The target was an SRPBCC family protein from Myxococcia.

Target sequence: MEITISENFQVSADSIWNLLRDFGGLLKWNSGSIESVTVDGEGLGAVRTIGLPGGAILQEKLEAFDDSGRSFSYSFTGKLLLPFENYLATMTVIPTEEESCKVRWESTFDPGPLSEAQAKETIEGVYRSGLSDLRKAAEG

Starting nanobody, numbered sequentially along its chain: QVQLVESGGGLVQVGGSLRLSCVVSGSVDFILSVGWYRQAPGKRREMVADIRILGGKNYAGSVKGRFTISRDNAKKTSYLQMNNVKPEDTGVYYCRLRSPDDYWGQGTQVTVSS

The two are predicted to dock like this:
């Protein structure tokens, strides 16, 4: 199945991309529910380990990075917190004007034992919450 | 077998505090959310608070700022800290665990006395 969320921002594409391009710097913008981030490796194949409330761990692997295109992709790795198979997500920053841009957050995956409605609710909730945090970090 | 057991209910004075606990027994492959619902006499069961799989917390408008939900995955326990309770908080409080399936506890009574 596929999920796509897009939101407009009143800051330059470079301002947003400077926050997103640092794979290990997730706490700079997506801090609402995330308690810690560590990264193992650098460049493609790097794994960020995200500490969540209650002791949960999420591990994400960098699968693609396009600095000039302001885009990166990541997968879930390690012991899966979410039961999705073949999860691949992409964040893209698209300039609209000099001081505005669009951020698109999209993914493809097999929902596994979840219904499509359950999977959609879960992933869209994560993306909307993350984009809300990104707005606070970039605009506020 | 997956079972949810609530505890910590009882009588509490208006303005007082109470902490509810929900312990999960059995094995669950993964958890989409854990949360608390309540039902007052003659009313529908309503959401009070939940924690979603990636840590996001949700609260009903009527309890926001007064109640706090938390969980301890090592103890398989979720908590509802109820502060500054009001008469309208009276009801049976149910723990809910969402996996692909729904699991509910049997409930614990909270009574707010004036």
């Amino acid at each position: 199945m596929e999920i796509t969320i897009s939101e407009n921002f009143q800051v330059s594409a470079d301002s947003i991309w400077n926050l997103l391009r640092d794979f290990g710097g997730l706490l700079k913008w997506n801090s609402g529910s995330i308690e810690s981030v560590t990264v193992d490796g650098e460049g493609l194949g790097a794994v960020r380990t995200i500490g969540l409330p209650g002791g949960a761990i999420l591990q994400e692997k960098l699968e693609a990075f396009d600095d000039s295109g302001r885009s990166f992709s990541y997968s879930f790795t390690g012991k899966l917190l979410l039961p999705f198979e073949n999860y691949l997500a992409t964040m893209t920053v698209i300039p609209t004007e000099e001081e505005s841009c669009k951020v698109r957050w999209e993914s493809t995956f097999d929902p596994g034992p979840l219904s499509e409605a359950q999977a959609k609710e879960t992933i869209e909730g994560v993306y909307r919450s993350g984009l809300s945090d990104l707005r606070k970090a970039a605009e506020g | 077998q997956v079972q949810l057991v609530e505890s910590g209910g009882g009588l509490v004075q208006v303005g007082g505090s109470l902490r509810l606990s929900c312990v999960v027994s059995g094995s669950v492959d993964f958890i989409l959310s854990v949360g608390w619902y309540r039902q007052a006499p003659g009313k529908r069961r309503e959401m009070v608070a939940d924690i979603r799989i990636l840590g996001g917390k949700n609260y009903a408008g009527s309890v926001k700022g007064r109640f706090t939900i938390s969980r301890d995955n090592a103890k398989k326990t979720s908590y509802l800290q109820m502060n500054n309770v009001k008469p309208e908080d009276t009801g049976v409080y149910y723990c809910r665990l969402r996996s692909p399936d729904d699991y509910w506890g049997q409930g614990t009574q909270v009574t707010v006395s004036s």

All structures and outcomes here came from computation, and none was measured.

The first trial, F30L/L54W, scored about level with the starting design, which remained the baseline. In the binder's CDR1, the smaller L30 kept contact with target P83 and L114 but lost P113. In CDR2, W54 extended the contact with target V126 to T122 and G125 along the same helix, while binder R52 gained a salt bridge to target E121. The gains and the loss may have cancelled.

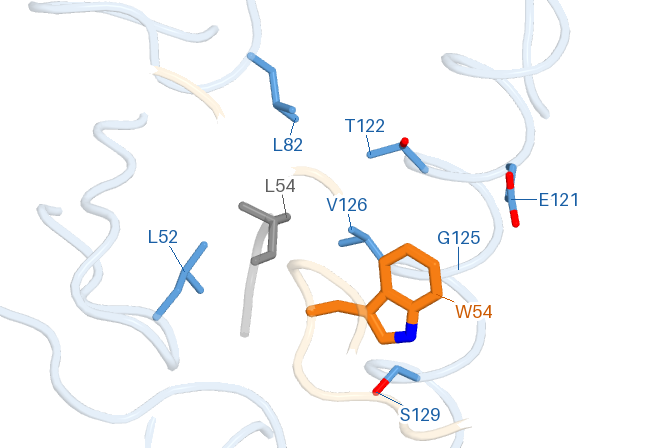
L54W is shown near target T122, G125 and V126, with the old side chain gray, the new one orange and target residues blue. In every panel, a dashed line is a polar contact in that particular model; some don't hold up in repeat predictions, and the text doesn't count them.

Next, L32F/L54G was predicted to impair binding severely. Binder L32, in CDR1, had rested against target L114, and binder L54 against target V126. Phenylalanine may have crowded the first site, and glycine left no side chain for the second, but the variant gave no reliable pose to check.

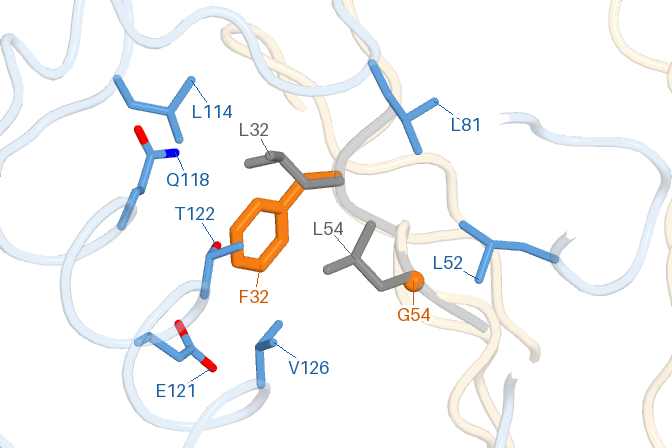
L32F/L54G is laid onto the earlier design's pose, beside target L114 and V126.

With L32E/I53A, predicted affinity decreased sharply, and the nanobody could not be placed with confidence. The edits put a charge where the binder had met target L114 and shortened a CDR2 side chain that had touched target L81 and L82. Either could have disrupted packing against these leucines.

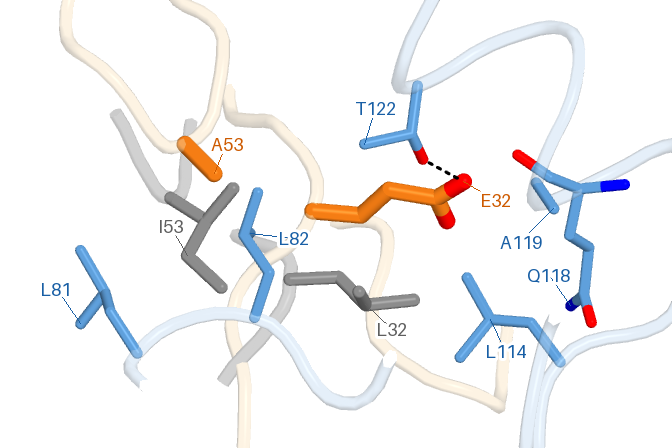
L32E/I53A appears with target L81, L82 and L114.

L32F/R98L scored far below the baseline. Besides altering the contact with target L114, it removed the positive charge in CDR3 that had formed a salt bridge with target E121. The resulting pose was too uncertain to interpret.

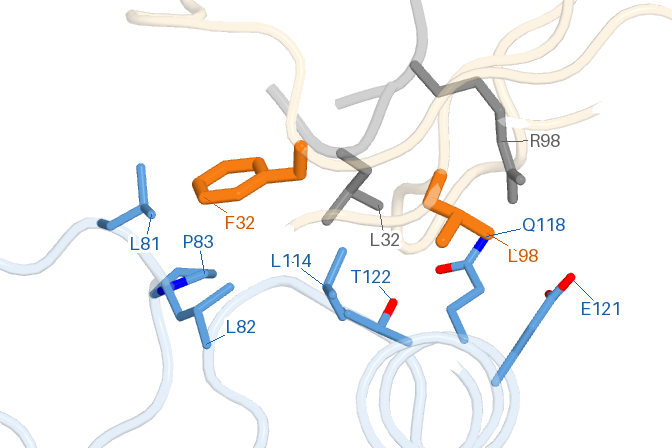
L32F/R98L is shown near target L114 and E121.

F30M/L32K was predicted to destabilize the complex greatly. Binder F30 had covered target P83, P113 and L114, with binder L32 also on L114. Losing the ring and adding a charge plausibly suited these nonpolar loop residues poorly, although no dependable pose emerged.

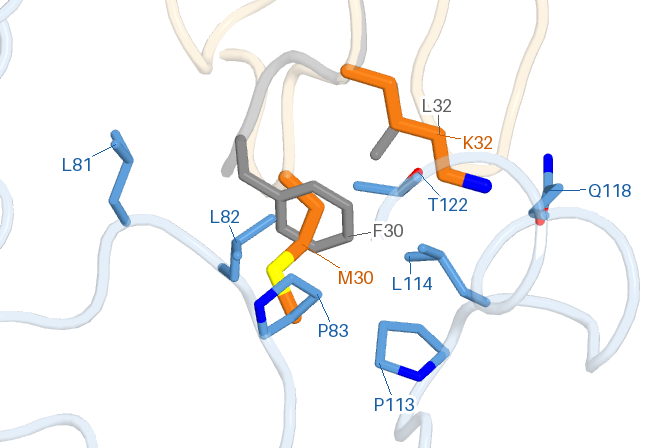
F30M/L32K is overlaid on the earlier design's pose, with target P83, P113 and L114.

For L32M/R98L, predicted binding was much weaker, again without a clear placement. Methionine preserved the nonpolar character facing target L114, but leucine could not replace the salt bridge to target E121. The cost of each edit could not be separated.

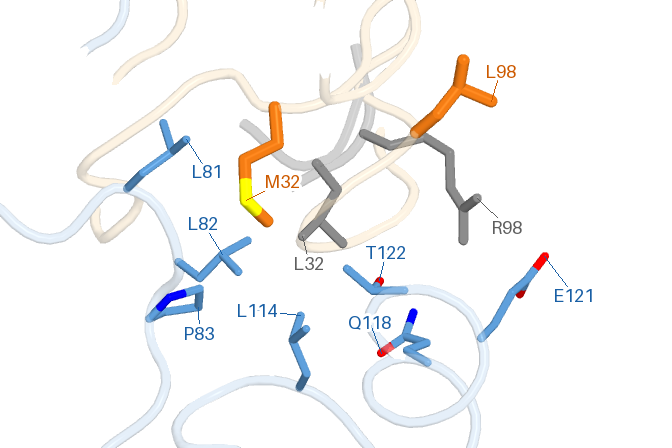
L32M/R98L is drawn beside target L114, Q118 and E121.

The single edit I53V was predicted to improve binding greatly, and it entered the baseline. Valine, one carbon smaller, still touched target L81 and L82. Elsewhere, binder L54 gained contact with target L82, binder K57 with target P53, and framework R71 with target G54. The smaller side chain may have let CDR2 settle more closely against the target.

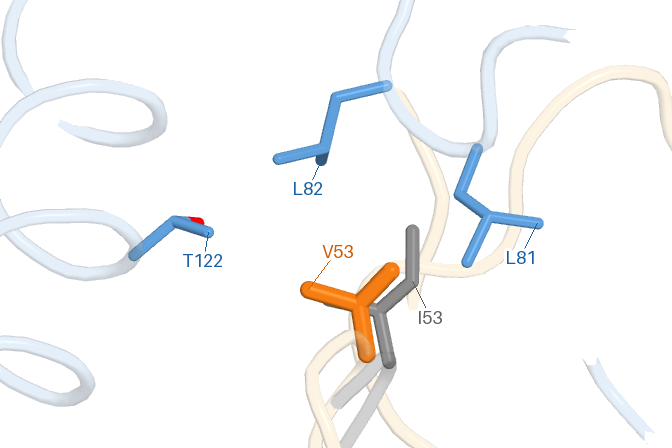
I53V is shown with target L81, L82 and T122.

R98L/P100Q scored far below this new baseline. Binder L98 lay against target Q118, with the salt bridge to E121 gone. Binder P100 had touched target L114 and made a backbone hydrogen bond to Q118, whereas glutamine only grazed target P113. The pose shifted, and binder F30 and L54 both lost target L82, suggesting that CDR3 helped position the other loops.

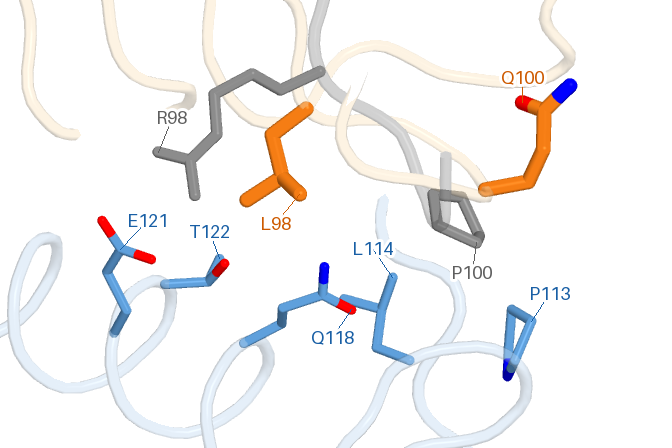
R98L/P100Q appears near target P113, L114, Q118 and E121.

Predicted affinity decreased steeply with F30M/L54V. In the baseline, binder F30 lay on target L81, L82 and P83, and binder L54 reached target L58, L82 and V126. Smaller side chains may have left this hydrophobic surface poorly covered, but the variant's pose was unresolved.

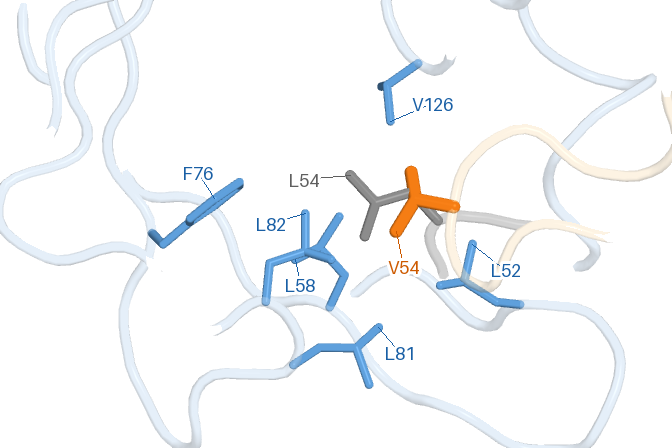
L54V is shown among target L58, L82 and V126.

L32N/L54Y was predicted to impair binding heavily and yielded no trustworthy complex. Asparagine brought a polar amide to the position facing target L114, while tyrosine may have fitted poorly among target L58, L82 and V126. Bulk alone was a doubtful explanation, since tryptophan at binder position 54 had been tolerated in the first trial.

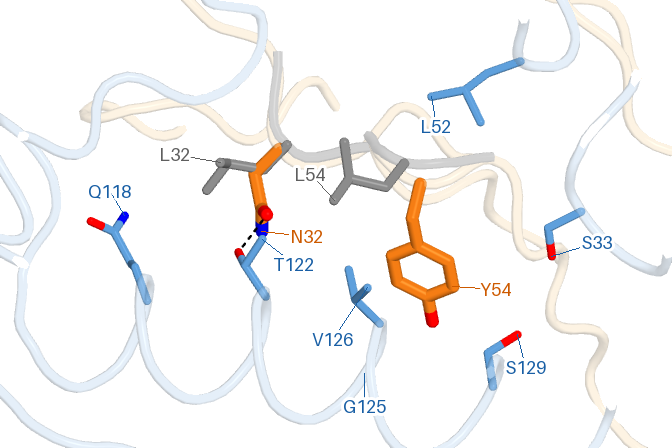
L32N/L54Y is drawn with target Q118, T122 and V126.

G55L/R98N left predicted affinity essentially unchanged and was not carried forward. Binder G55 had only brushed the target, whereas leucine packed against its helix at G125 and V126. Binder N98 lost the salt bridge, binder F30 exchanged target L81 and L82 for P113 and L114, and binder L54 gained a backbone hydrogen bond to target S33. The new contacts may have offset the missing charge pair.

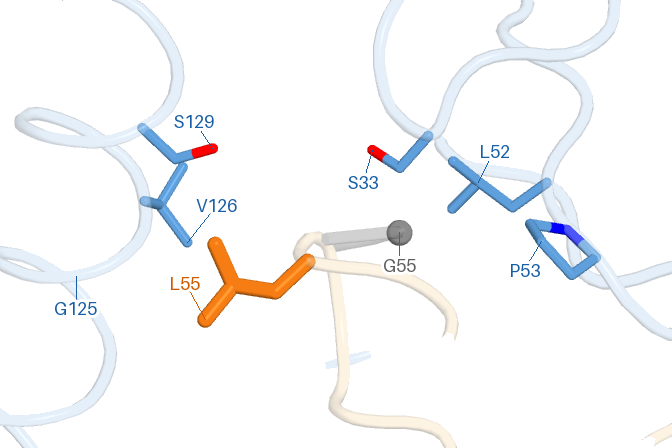
G55L is shown near target S33, G125 and V126.

F30W/V34M was predicted to stabilize the complex, and both CDR1 edits joined the baseline. Tryptophan covered target L81, L82 and P83, as phenylalanine had, and binder position 34 made no consistent target contact before or after. Binder L54 gained target L81, while binder R71 lost target G54. The broader ring may have covered the loop better, though an indirect effect of methionine was also possible.

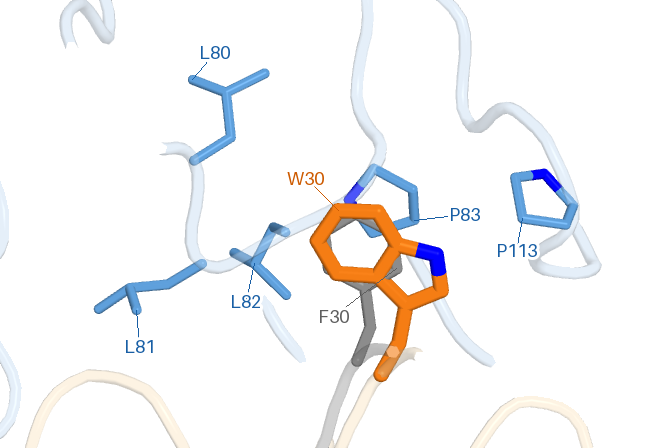
F30W appears beside target L80, L81, L82 and P83.

With P100S alone, predicted binding was weaker. Serine kept the backbone hydrogen bond to target Q118 but lost proline's contact with target L114, and a new contact between binder I51 and target P53 did not compensate. This suggested that nonpolar packing at this CDR3 position mattered alongside the hydrogen bond.

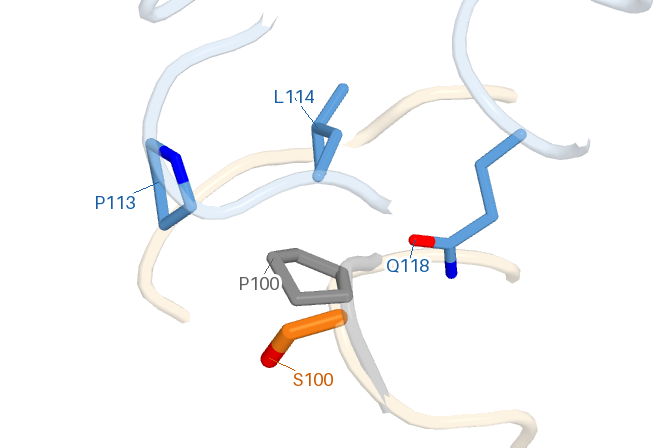
P100S is shown with target P113, L114 and Q118.

G56F/R98I scored far below the baseline. In CDR2, F56 reached target S33, V126 and S129, where glycine had made little contact. Binder I98 lost the salt bridge to target E121, although binder R52 formed one instead. Meanwhile, binder V53 and L54 lost target L81, and L54 traded target L82 for L52. Loosening the hold on the L81 loop may have outweighed the additions.

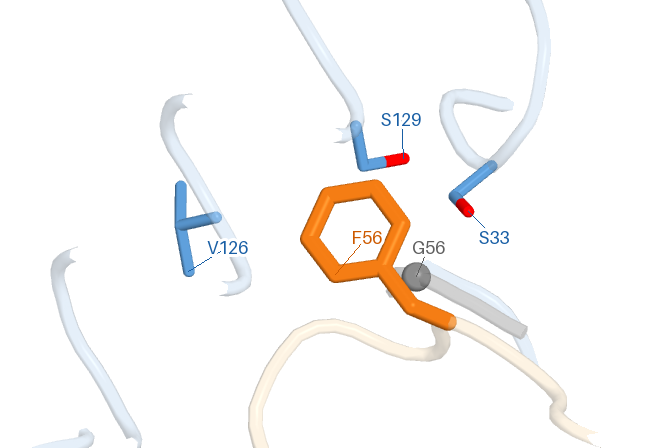
G56F is drawn near target S33, V126 and S129.

Predicted affinity increased with G56Q/P100I, which became the baseline. Binder Q56 reached V126 and S129 on the target helix. Binder I100 kept the backbone hydrogen bond to target Q118 while leaning on P113 in place of L114, and binder I51 gained target P53. Either edit could have supplied the benefit.

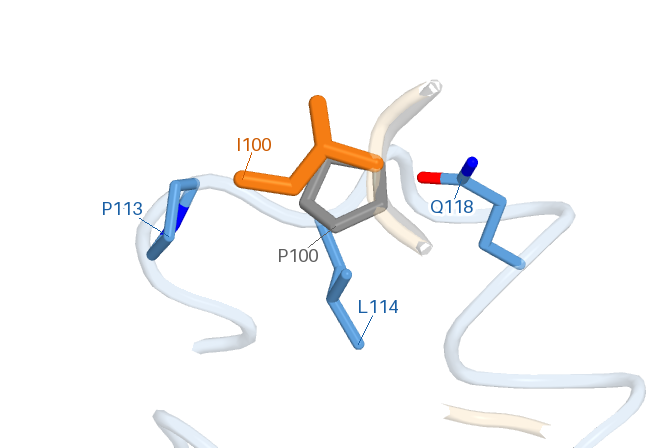
P100I appears with target P113, L114 and Q118.

L32W/V53I was predicted to destabilize the complex severely, leaving no reliable pose. It put a large ring where leucine had met target L114 and restored the isoleucine facing target L82. The earlier single edit made that reversal a likely contributor, and tryptophan may have added crowding.

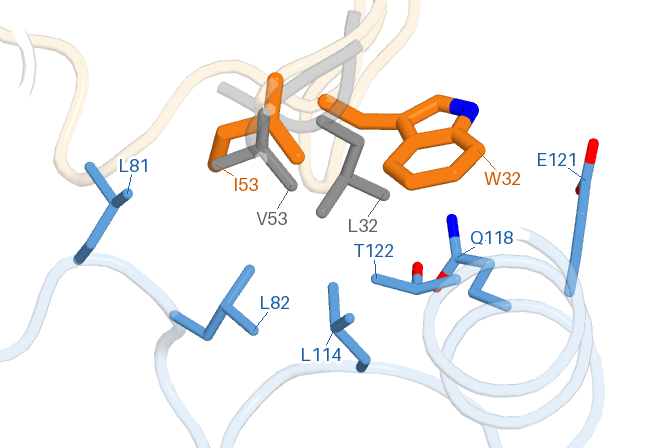
L32W/V53I is shown beside target L81, L82 and L114.

Predicted binding was far weaker with L54S/G55P. Serine retained target V126 but gave up L58, L81 and L82. Proline met target S33 and P53, yet binder I51 and K57 lost P53, and binder Q56 lost target V126. Removing a hydrophobic anchor and restricting the CDR2 backbone were both plausible causes.

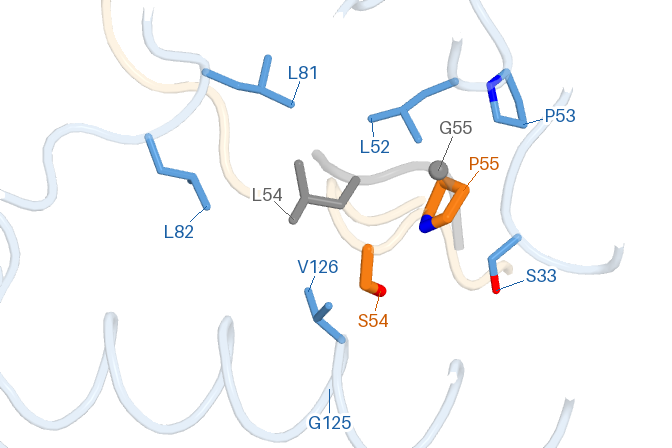
L54S/G55P is drawn among target S33, P53, L82 and V126.

Q56I/I100V scored below the baseline. Binder I56 still met target V126 and S129, and binder V100 kept both target P113 and the hydrogen bond to Q118. Binder I51 and K57 lost target P53, but binder V53 and L54 gained other partners, so the contacts did not clearly explain the decline.

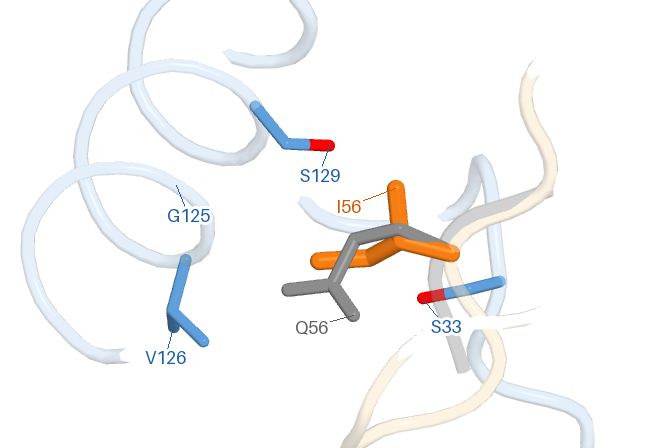
Q56I is shown near target S33, V126 and S129.

The best design overall carried F30W/V34M/I53V/G56Q/P100I. It scored far above the starting nanobody, and its interface was predicted with confidence.

Final sequence: QVQLVESGGGLVQVGGSLRLSCVVSGSVDWILSMGWYRQAPGKRREMVADIRVLGQKNYAGSVKGRFTISRDNAKKTSYLQMNNVKPEDTGVYYCRLRSIDDYWGQGTQVTVSS

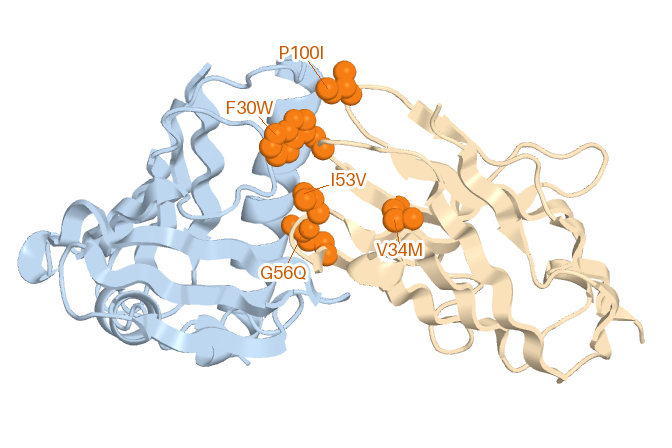
The whole final complex is shown with the target pale blue, the binder pale orange and the side chains that differ from the start as orange spheres.

The predictions favored a binder that covered the target's hydrophobic loop from L80 to P83 with well-fitted nonpolar side chains: a broad aromatic at position 30, a compact valine at 53, and a leucine at 54 that also reached target L58 and V126. Of the retained edits, only I53V showed its benefit in isolation.

Around this core, they favored binder L32 against target L114, Q56 along the target helix, and a nonpolar residue such as isoleucine at 100, with its backbone bonded to target Q118. Binder R98 supplied the positive charge for target E121. Binder I51 and K57 rested on target P53, and framework N73 made a backbone hydrogen bond with target G54.

The predictions disfavored serine at binder position 100 and every variant that shrank L54 or replaced L32, although those two positions were only ever edited alongside another. Variants lacking R98 also scored far lower, except when G55L added packing on the helix. Overall, they favored modest adjustments in size that added contact while preserving the hydrophobic core and the salt bridge.